# A minibinder against ribosomal RNA large subunit methyltransferase H

The target was ribosomal RNA large subunit methyltransferase H, a bacterial enzyme that methylates 23S ribosomal RNA.

Target sequence, possibly one domain of the protein: MKIRLLSVGKDKGPTAELAKEYAKRIGRFAQLELLELKASDLAREGELLLGQVRGELWAVDPRGVELSSGELAQKLSRTAALTLCIGGDEGLSPRVREEARFSWSLSRLTLPHRLARAVVLEQLYRAFEILRGGPYHK

Starting sequence of the 64-residue binder: SEVSEEEIEELRELLKEIAKEKGIDEDAFEDIIDLMIKLMKEGKMSSEEFLEIMAEIREAARNR

Structure prediction before any mutation:
Amino acid sequence: MKIRLLSVGKDKGPTAELAKEYAKRIGRFAQLELLELKASDLAREGELLLGQVRGELWAVDPRGVELSSGELAQKLSRTAALTLCIGGDEGLSPRVREEARFSWSLSRLTLPHRLARAVVLEQLYRAFEILRGGPYHK
Amino acid sequence: SEVSEEEIEELRELLKEIAKEKGIDEDAFEDIIDLMIKLMKEGKMSSEEFLEIMAEIREAARNR
Repeated sequence: MKIRLLSVGKDKGPTAELAKEYAKRIGRFAQLELLELKASDLAREGELLLGQVRGELWAVDPRGVELSSGELAQKLSRTAALTLCIGGDEGLSPRVREEARFSWSLSRLTLPHRLARAVVLEQLYRAFEILRGGPYHK
Repeated sequence: SEVSEEEIEELRELLKEIAKEKGIDEDAFEDIIDLMIKLMKEGKMSSEEFLEIMAEIREAARNR
């Protein structure tokens, strides 16, 4: 499985280390790419994000659908190539949201960009552990 | 390394409350906290950085 995680803005400090650890763990199950795009105006960000999409597009959006870890695992098991997008401070452009096949809500809470990225990666790892019957999810 | 056990436990309780209220998996937050502690012990995260993340989470919880 191939996964690309696109995020707007730079992850500084300790959340980058969280992301690196989960990315390493995910590497046992999938080819994962982490791409950070510079923050700019919303329309420009959207065009740059869409230019990087490979396979199925998901928008990470607080107005999207909340998933259990089991539901996430089921969706991943049916997908060969996935791109997830995390917007910057102003969220994702309408064009990105319209192009997305699925909108995924991590929380109704507005998470800082760098924490949201770490949470996405943790949830992906947890879903892979569920699919493999691993001990991580209890 | 300079973060007290009480401060760590306070963060755990805060993240549990956030997870319960905002729909994030409680186990996910527990594992993220454990990784933050591990990174701090390995010298990859300072106590100041740990507390900074904690403060950002508290602020996010208040401001919705």

The site comprised helical surfaces within target residues Pro14 to Arg25 and Ser107 to Glu122, together with the loop residues Gly13, Thr110, Leu111, Pro112 and Tyr136. All structures and outcomes were computed, and experiments might show otherwise.

Each design was made from, and compared with, the best one so far, called the reference. The first reference was the starting binder, which could not be placed reliably on the target.

## 1. p.Glu49Asp

This replacement shortened an acidic side chain in binder helix 3, whose contacts were unknown. In terms of predicted binding, it was neither a gain nor a loss, and the reference stood. The binder's placement remained uncertain, but keeping the negative charge may have made the change tolerable.

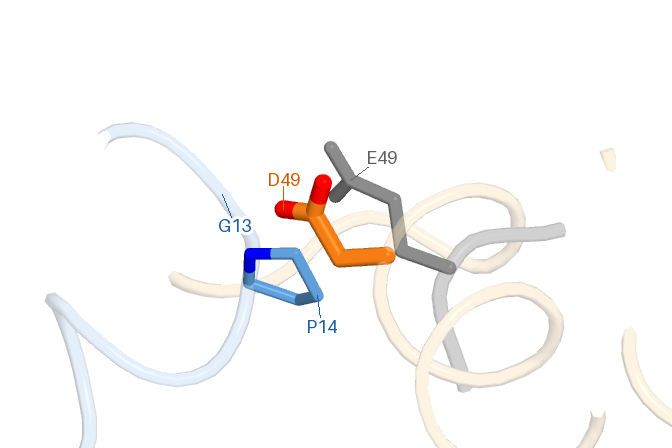
The p.Glu49Asp replacement, with the old side chain in gray, the new one in orange, and target Gly13 and Pro14 in blue. Here and below, any dashes link polar atoms that lie close in one sampled model; only those that persist from model to model count as bonds in the text.

## 2. p.Leu39Gln

Leu39 in binder helix 2, also without assignable partners, became polar glutamine. The variant's predicted binding was impaired, and it was dropped. No dependable complex emerged, so the loss of hydrophobic surface was only a possible cause.

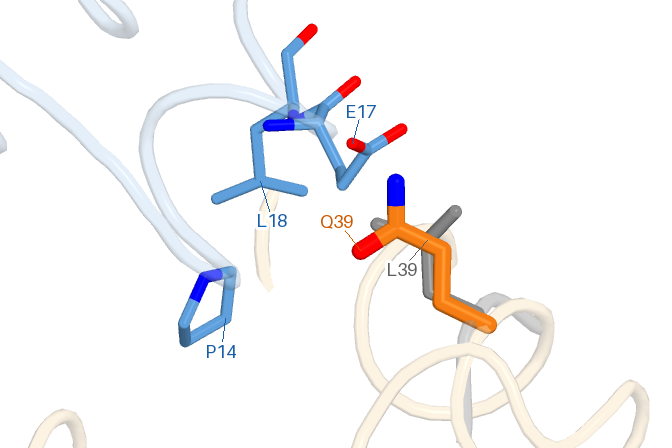
The p.Leu39Gln replacement with target Pro14, Glu17 and Leu18.

## 3. p.Ile32Val

Valine removed one carbon from Ile32 in binder helix 2, where contacts were likewise undefined. This pushed predicted binding downward, and isoleucine stayed. Valine fills less space and favors helices less, but the uncertain structure could not confirm either explanation.

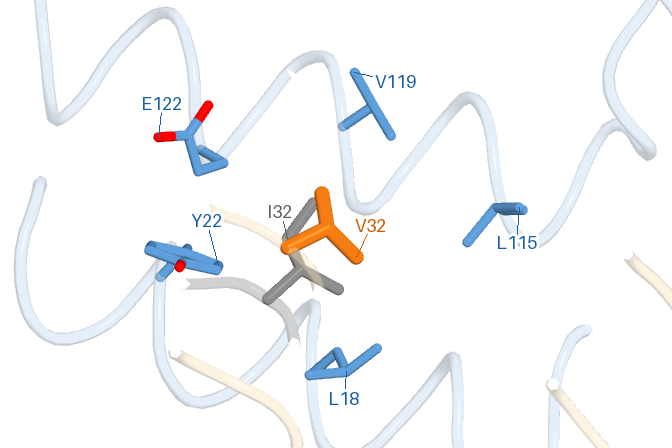
The p.Ile32Val replacement with target Leu18, Tyr22, Leu115, Val119 and Glu122.

## 4. p.Glu49Arg

Arginine reversed the charge of binder Glu49, which still had no known partner. The computed outcome against the reference was a loss, and glutamate was retained. No new contacts could be assigned, although the contrast with aspartate suggested a preference for negative charge.

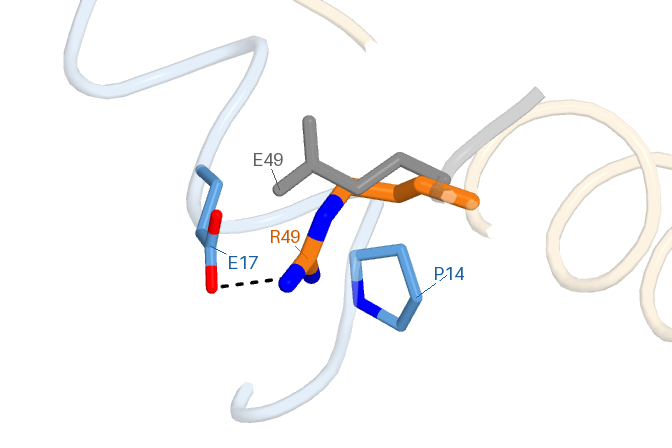
The p.Glu49Arg replacement with target Pro14 and Glu17, the old binder laid onto the new pose.

## 5. p.Met36Leu

Met36 in binder helix 2, its contacts unresolved, became leucine. Taken on its own, the replacement appeared to disfavor modelled binding and was not kept. The complex remained ill defined; a branched side chain may have fitted less easily than flexible methionine.

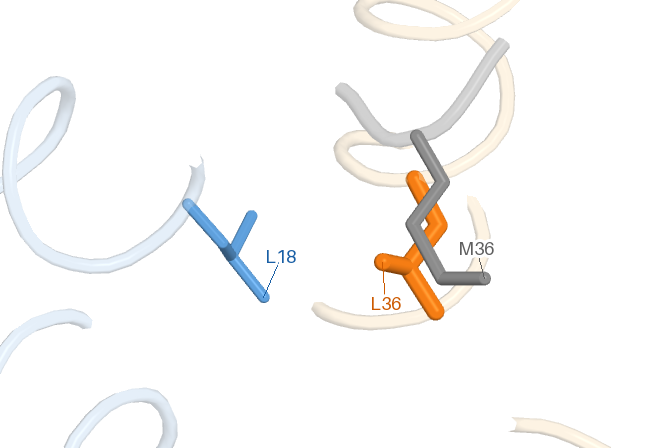
The p.Met36Leu replacement with target Leu18.

## 6. p.Lys22His

Histidine replaced Lys22 in binder helix 1, for which no partner was established. In its presence, predicted binding appeared unaffected, and the reference stood. With neither binder reliably placed, the result said little about what lysine might do in a defined interface.

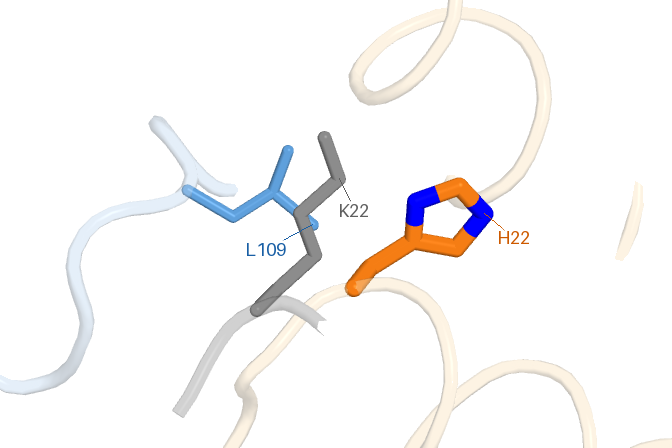
The p.Lys22His replacement with target Leu109, the old binder laid onto the new pose.

## 7. p.Lys22Trp/p.Ala28Asp

This design put a bulky aromatic ring in binder helix 1 and an acid in helix 2, replacing residues of unknown contacts. In terms of predicted binding, it was a step backward, and both replacements were discarded. Its placement was too uncertain to explain the loss, which could not be assigned to either change.

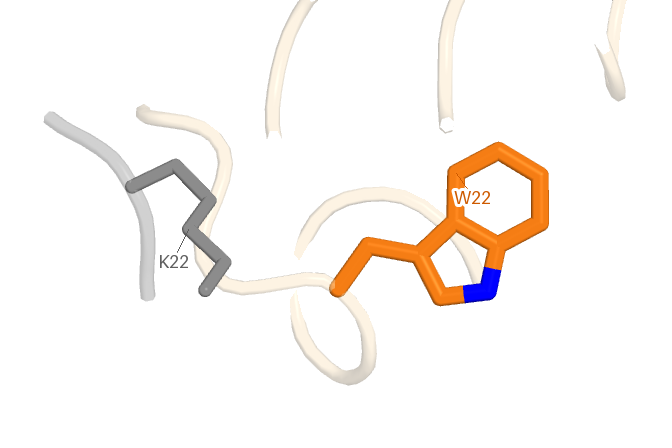
The p.Lys22Trp replacement, the old binder laid onto the new pose, with no target residue close enough to be drawn.

## 8. p.Asp31Asn

Asp31 in binder helix 2, with no assignable contacts, became its neutral amide counterpart. The variant's predicted binding was improved, and it became the reference.

The binder now took a defined position, with Asn31 lying against target Glu122 and Tyr136 and hydrogen bonding to both. Aspartate would probably have been repelled by Glu122, whereas asparagine offered a hydrogen bond donor in nearly the same shape.

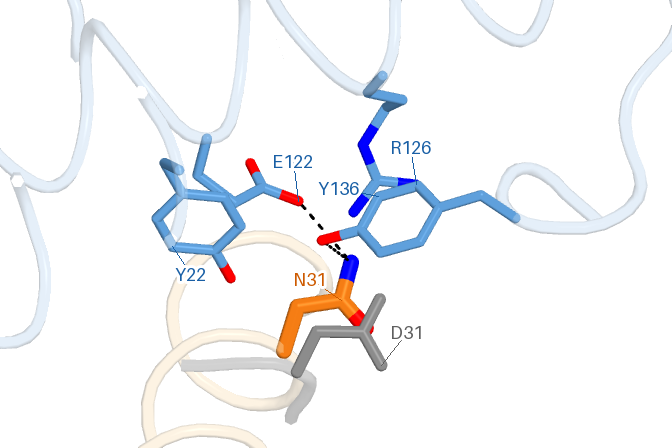
The p.Asp31Asn replacement with target Tyr22, Glu122, Arg126 and Tyr136.

## 9. p.Ile24Val/p.Asn31Trp

Ile24, in a binder loop, had rested against target Ser107, while Asn31 had hydrogen bonded to target Glu122 and Tyr136. Together, their replacements pushed predicted binding upward, and both entered the reference.

The binder shifted. Val24 met target Arg108, and Trp31 spread over target Tyr22, Ala118, Val119 and Glu122, a partly nonpolar patch suited to a broad ring. Binder Ile18 and Phe29 reached target Leu111, and binder Lys38 formed a salt bridge with target Glu21. In exchange, binder Asp27 lost its backbone hydrogen bond to target Arg126, and binder Ile32 left target Val119 and Glu122. The gain may have come from this rearrangement as a whole, and neither replacement could be credited alone.

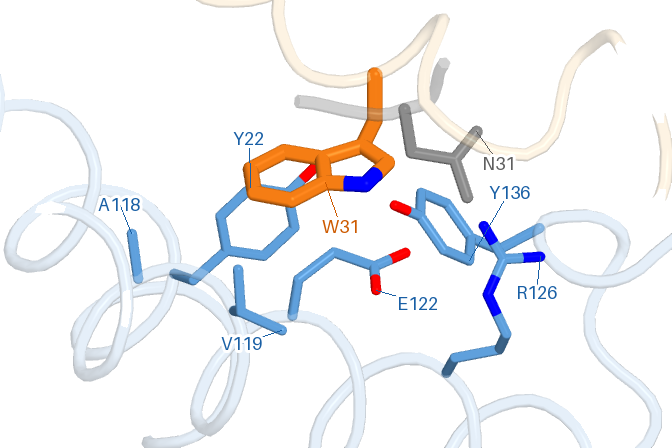
The p.Asn31Trp replacement with target Tyr22, Ala118, Val119, Glu122, Arg126 and Tyr136.

## 10. p.Ile57Val

Ile57 in binder helix 3 had lain against target Pro112 and Leu115. The computed outcome of shortening it was a loss relative to the reference, and isoleucine stayed.

Val57 only grazed those residues. Binder Ile53 also parted from target Thr15, and binder Glu56 lost its packing against target Arg114, suggesting that the smaller side chain loosened the seating of the helix.

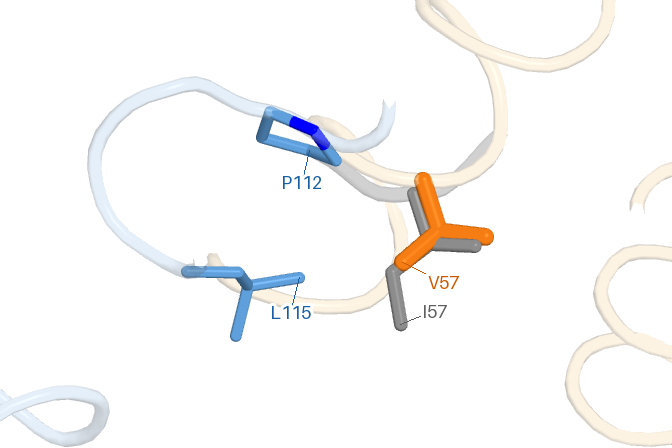
The p.Ile57Val replacement with target Pro112 and Leu115.

## 11. p.Met36Ala

Binder Met36 had made only glancing contact with target Leu18. Taken on its own, truncation to alanine appeared to favor modelled binding, and it was carried forward.

Ala36 likewise just brushed Leu18, and binder Ile18 lost contact with target Leu111, so the contacts did not explain the gain. A small, helix-favoring residue may have eased the binder's own packing, consistent with the earlier loss for leucine.

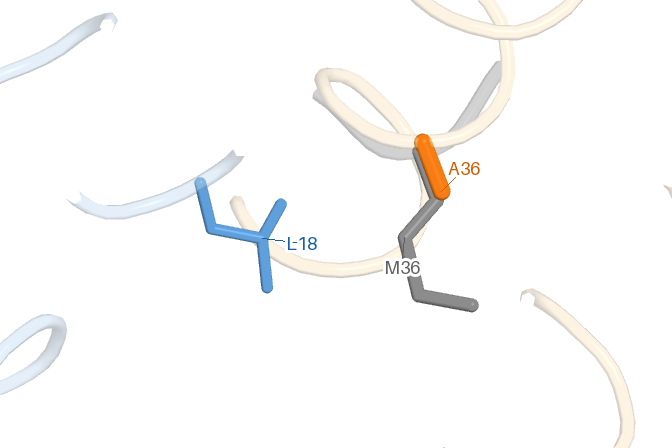
The p.Met36Ala replacement with target Leu18.

## 12. p.Glu49Met

In the reference, binder Glu49 sat against target Pro14. In the presence of methionine, predicted binding appeared greatly diminished, and the design was rejected.

The binder could no longer be placed reliably. Since aspartate had been tolerated while arginine and methionine were not, this position seemed to need an acid. Glu49 had shown no salt bridge to the target, however, so the basis of that preference remained unclear.

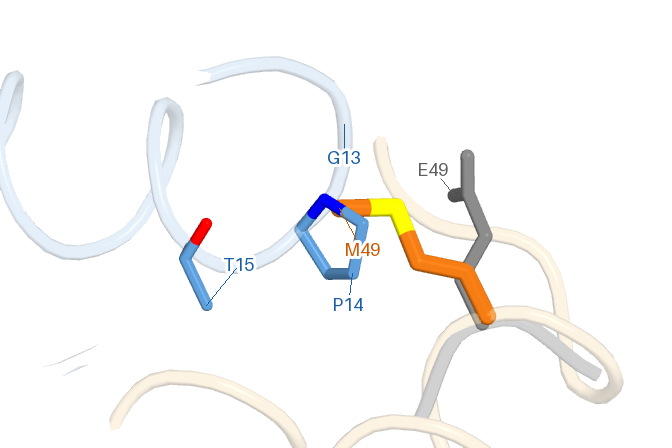
The p.Glu49Met replacement with target Gly13, Pro14 and Thr15, the variant laid onto the earlier design's pose.

## 13. p.Trp31Asn

This design restored asparagine where binder Trp31 had covered target Tyr22, Ala118, Val119 and Glu122. In terms of predicted binding, it was neither a gain nor a loss, so tryptophan remained.

Asn31 again hydrogen bonded to target Glu122 and Tyr136, and the binder shifted. Its Lys22 traded a hydrogen bond to the backbone of target Thr110 for one from its own backbone to target Arg108. Its Val24 moved from target Arg108 to Leu109, its Ile32 met target Ala118, and its Lys38 lost the salt bridge to target Glu21.

Polar bonding and aromatic packing thus seemed comparable solutions at position 31. This hinted that Val24 had contributed in design 9, although it was never tested alone.

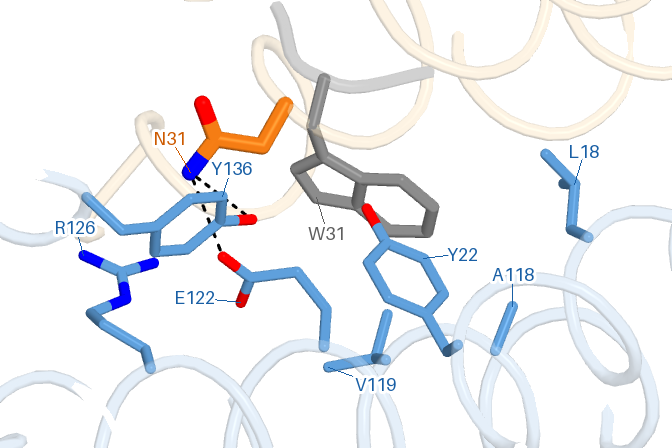
The p.Trp31Asn replacement with target residues including Tyr22, Ala118, Val119, Glu122 and Tyr136.

## 14. p.Phe29Leu/p.Ile57Leu

Phe29 in binder helix 2 had contacted target Leu109 and Leu111, and Ile57 in helix 3 had contacted target Pro112 and Leu115. The double variant's predicted binding was severely impaired, and neither leucine was kept.

No trustworthy placement survived. Both positions stayed hydrophobic, so size or shape probably mattered at one or both, but their effects could not be separated.

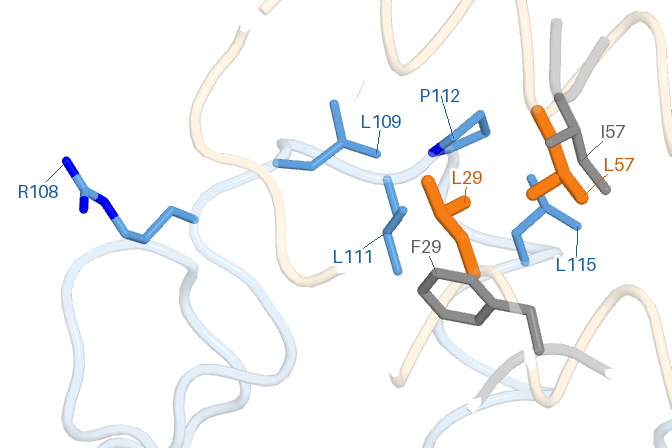
The p.Phe29Leu/p.Ile57Leu replacements with target Arg108, Leu109, Leu111, Pro112 and Leu115.

## 15. p.Glu56Met

Glu56 in binder helix 3 had lain against target Arg114 and formed a salt bridge with it. Methionine pushed predicted binding upward, giving a new reference.

Met56 kept contact with Arg114 and also reached target Thr15 and Pro112. Binder Glu52 gained contact with target Pro14 and, in this design, held a salt bridge to Arg114. Broader nonpolar packing probably paid off while a neighboring acid satisfied the arginine.

The gain came despite lost contacts between binder Met45, Ile53 and Ile57 and target Leu18, Thr15 and Pro112, respectively. Binder Lys38 and Lys44 also came near the like charges of target Arg25 and Lys24.

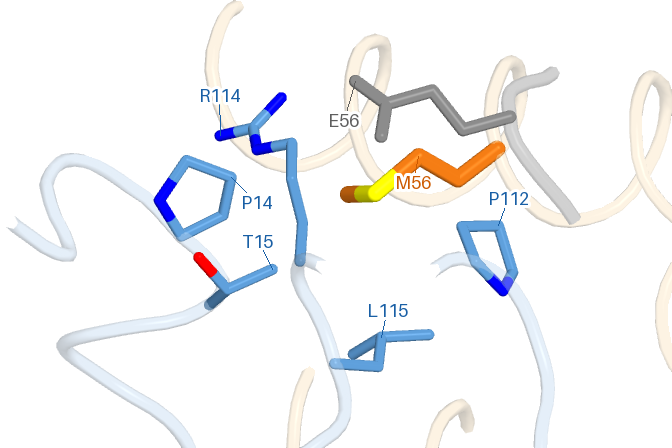
The p.Glu56Met replacement with target Pro14, Thr15, Pro112, Arg114 and Leu115.

## 16. p.Lys22Met

Binder Lys22 had rested against target Arg108 and hydrogen bonded to the backbone of target Thr110. The computed outcome for methionine was a large loss against the reference, and lysine stayed.

Met22 touched target Ser107 instead. Binder Val24, Phe29 and Met56 lost contact with target Arg108, Leu111 and Pro112, respectively, although binder Ala60 reached Pro112. Methionine's side chain cannot donate a hydrogen bond, so it may have released a polar anchor for this arrangement. Histidine, tolerated earlier, can donate one, but was tried only before the binder had a defined position.

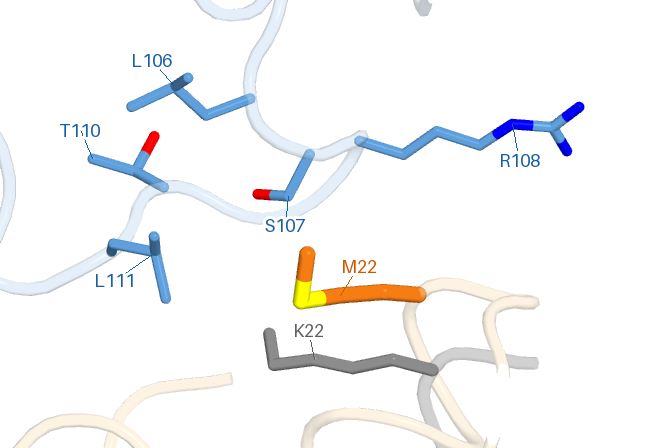
The p.Lys22Met replacement with target Leu106, Ser107, Arg108, Thr110 and Leu111.

## 17. p.Ile53Asp

Ile53 in binder helix 3 had pressed against target Pro14. Taken on its own, aspartate appeared to disfavor modelled binding strongly, and it was rejected.

The complex lost its defined arrangement. A carboxylate beside proline's nonpolar ring would probably shed water without compensation, and aspartate may also have weakened the helix.

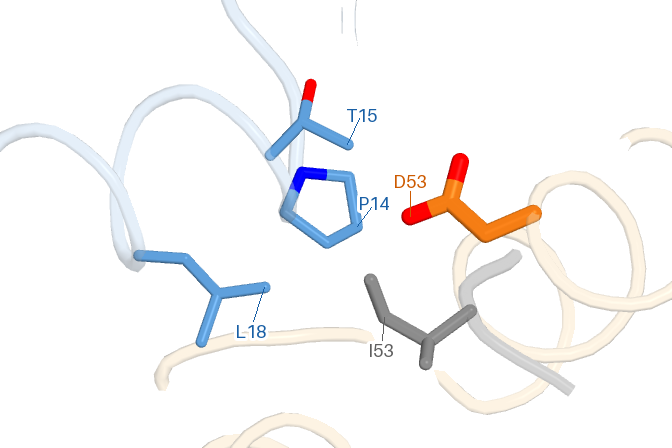
The p.Ile53Asp replacement with target Pro14, Thr15 and Leu18.

## The resulting binder and the target's preferences

The best overall was design 15, which differed from the start by p.Ile24Val/p.Asp31Trp/p.Met36Ala/p.Glu56Met. Its predicted binding was far better than that of the starting binder, and its modelled interface was well defined.

Final sequence: SEVSEEEIEELRELLKEIAKEKGVDEDAFEWIIDLAIKLMKEGKMSSEEFLEIMAMIREAARNR

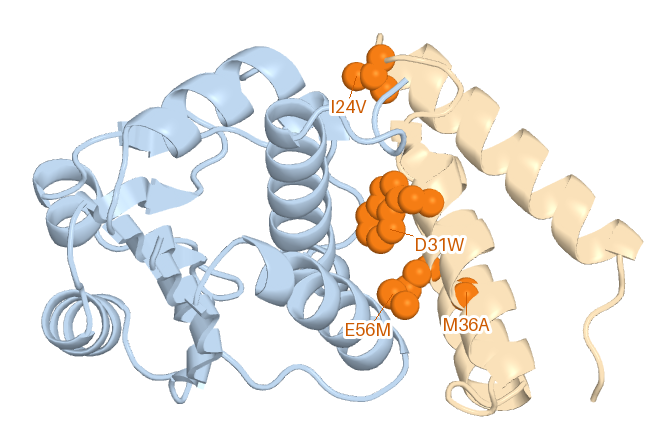
The whole final complex, with the target in pale blue, the binder in pale orange and side chains that differ from the start as orange spheres.

The predictions favored a largely hydrophobic binder face supported by polar contacts. In binder helix 2, Phe29 covered target Leu109 and Leu111, while Leu35 and Leu39 lay around target Leu18. Binder position 31, facing target Glu122, accepted either tryptophan for packing or asparagine for hydrogen bonding, and position 36 did best with alanine.

In binder helix 3, the predictions favored isoleucine at 53 against target Pro14, methionine at 56 across target Thr15, Pro112 and Arg114, isoleucine over valine at 57, and an acid at 49. Binder Glu52 supplied the charge partner for Arg114. Around target Arg108 and Thr110, the favored arrangement used the hydrogen bond donor of binder Lys22, accompanied by the Gly23 backbone and Val24.

The changes to avoid, according to these predictions, were aspartate at binder position 31 or 53, glutamine at 39, valine at 32, leucine at 36, methionine at 22, and removal of the acid at 49. Even exchanges among hydrophobic residues could be costly, as at 29 and 57 together, suggesting that this surface selected for shape as well as nonpolar character.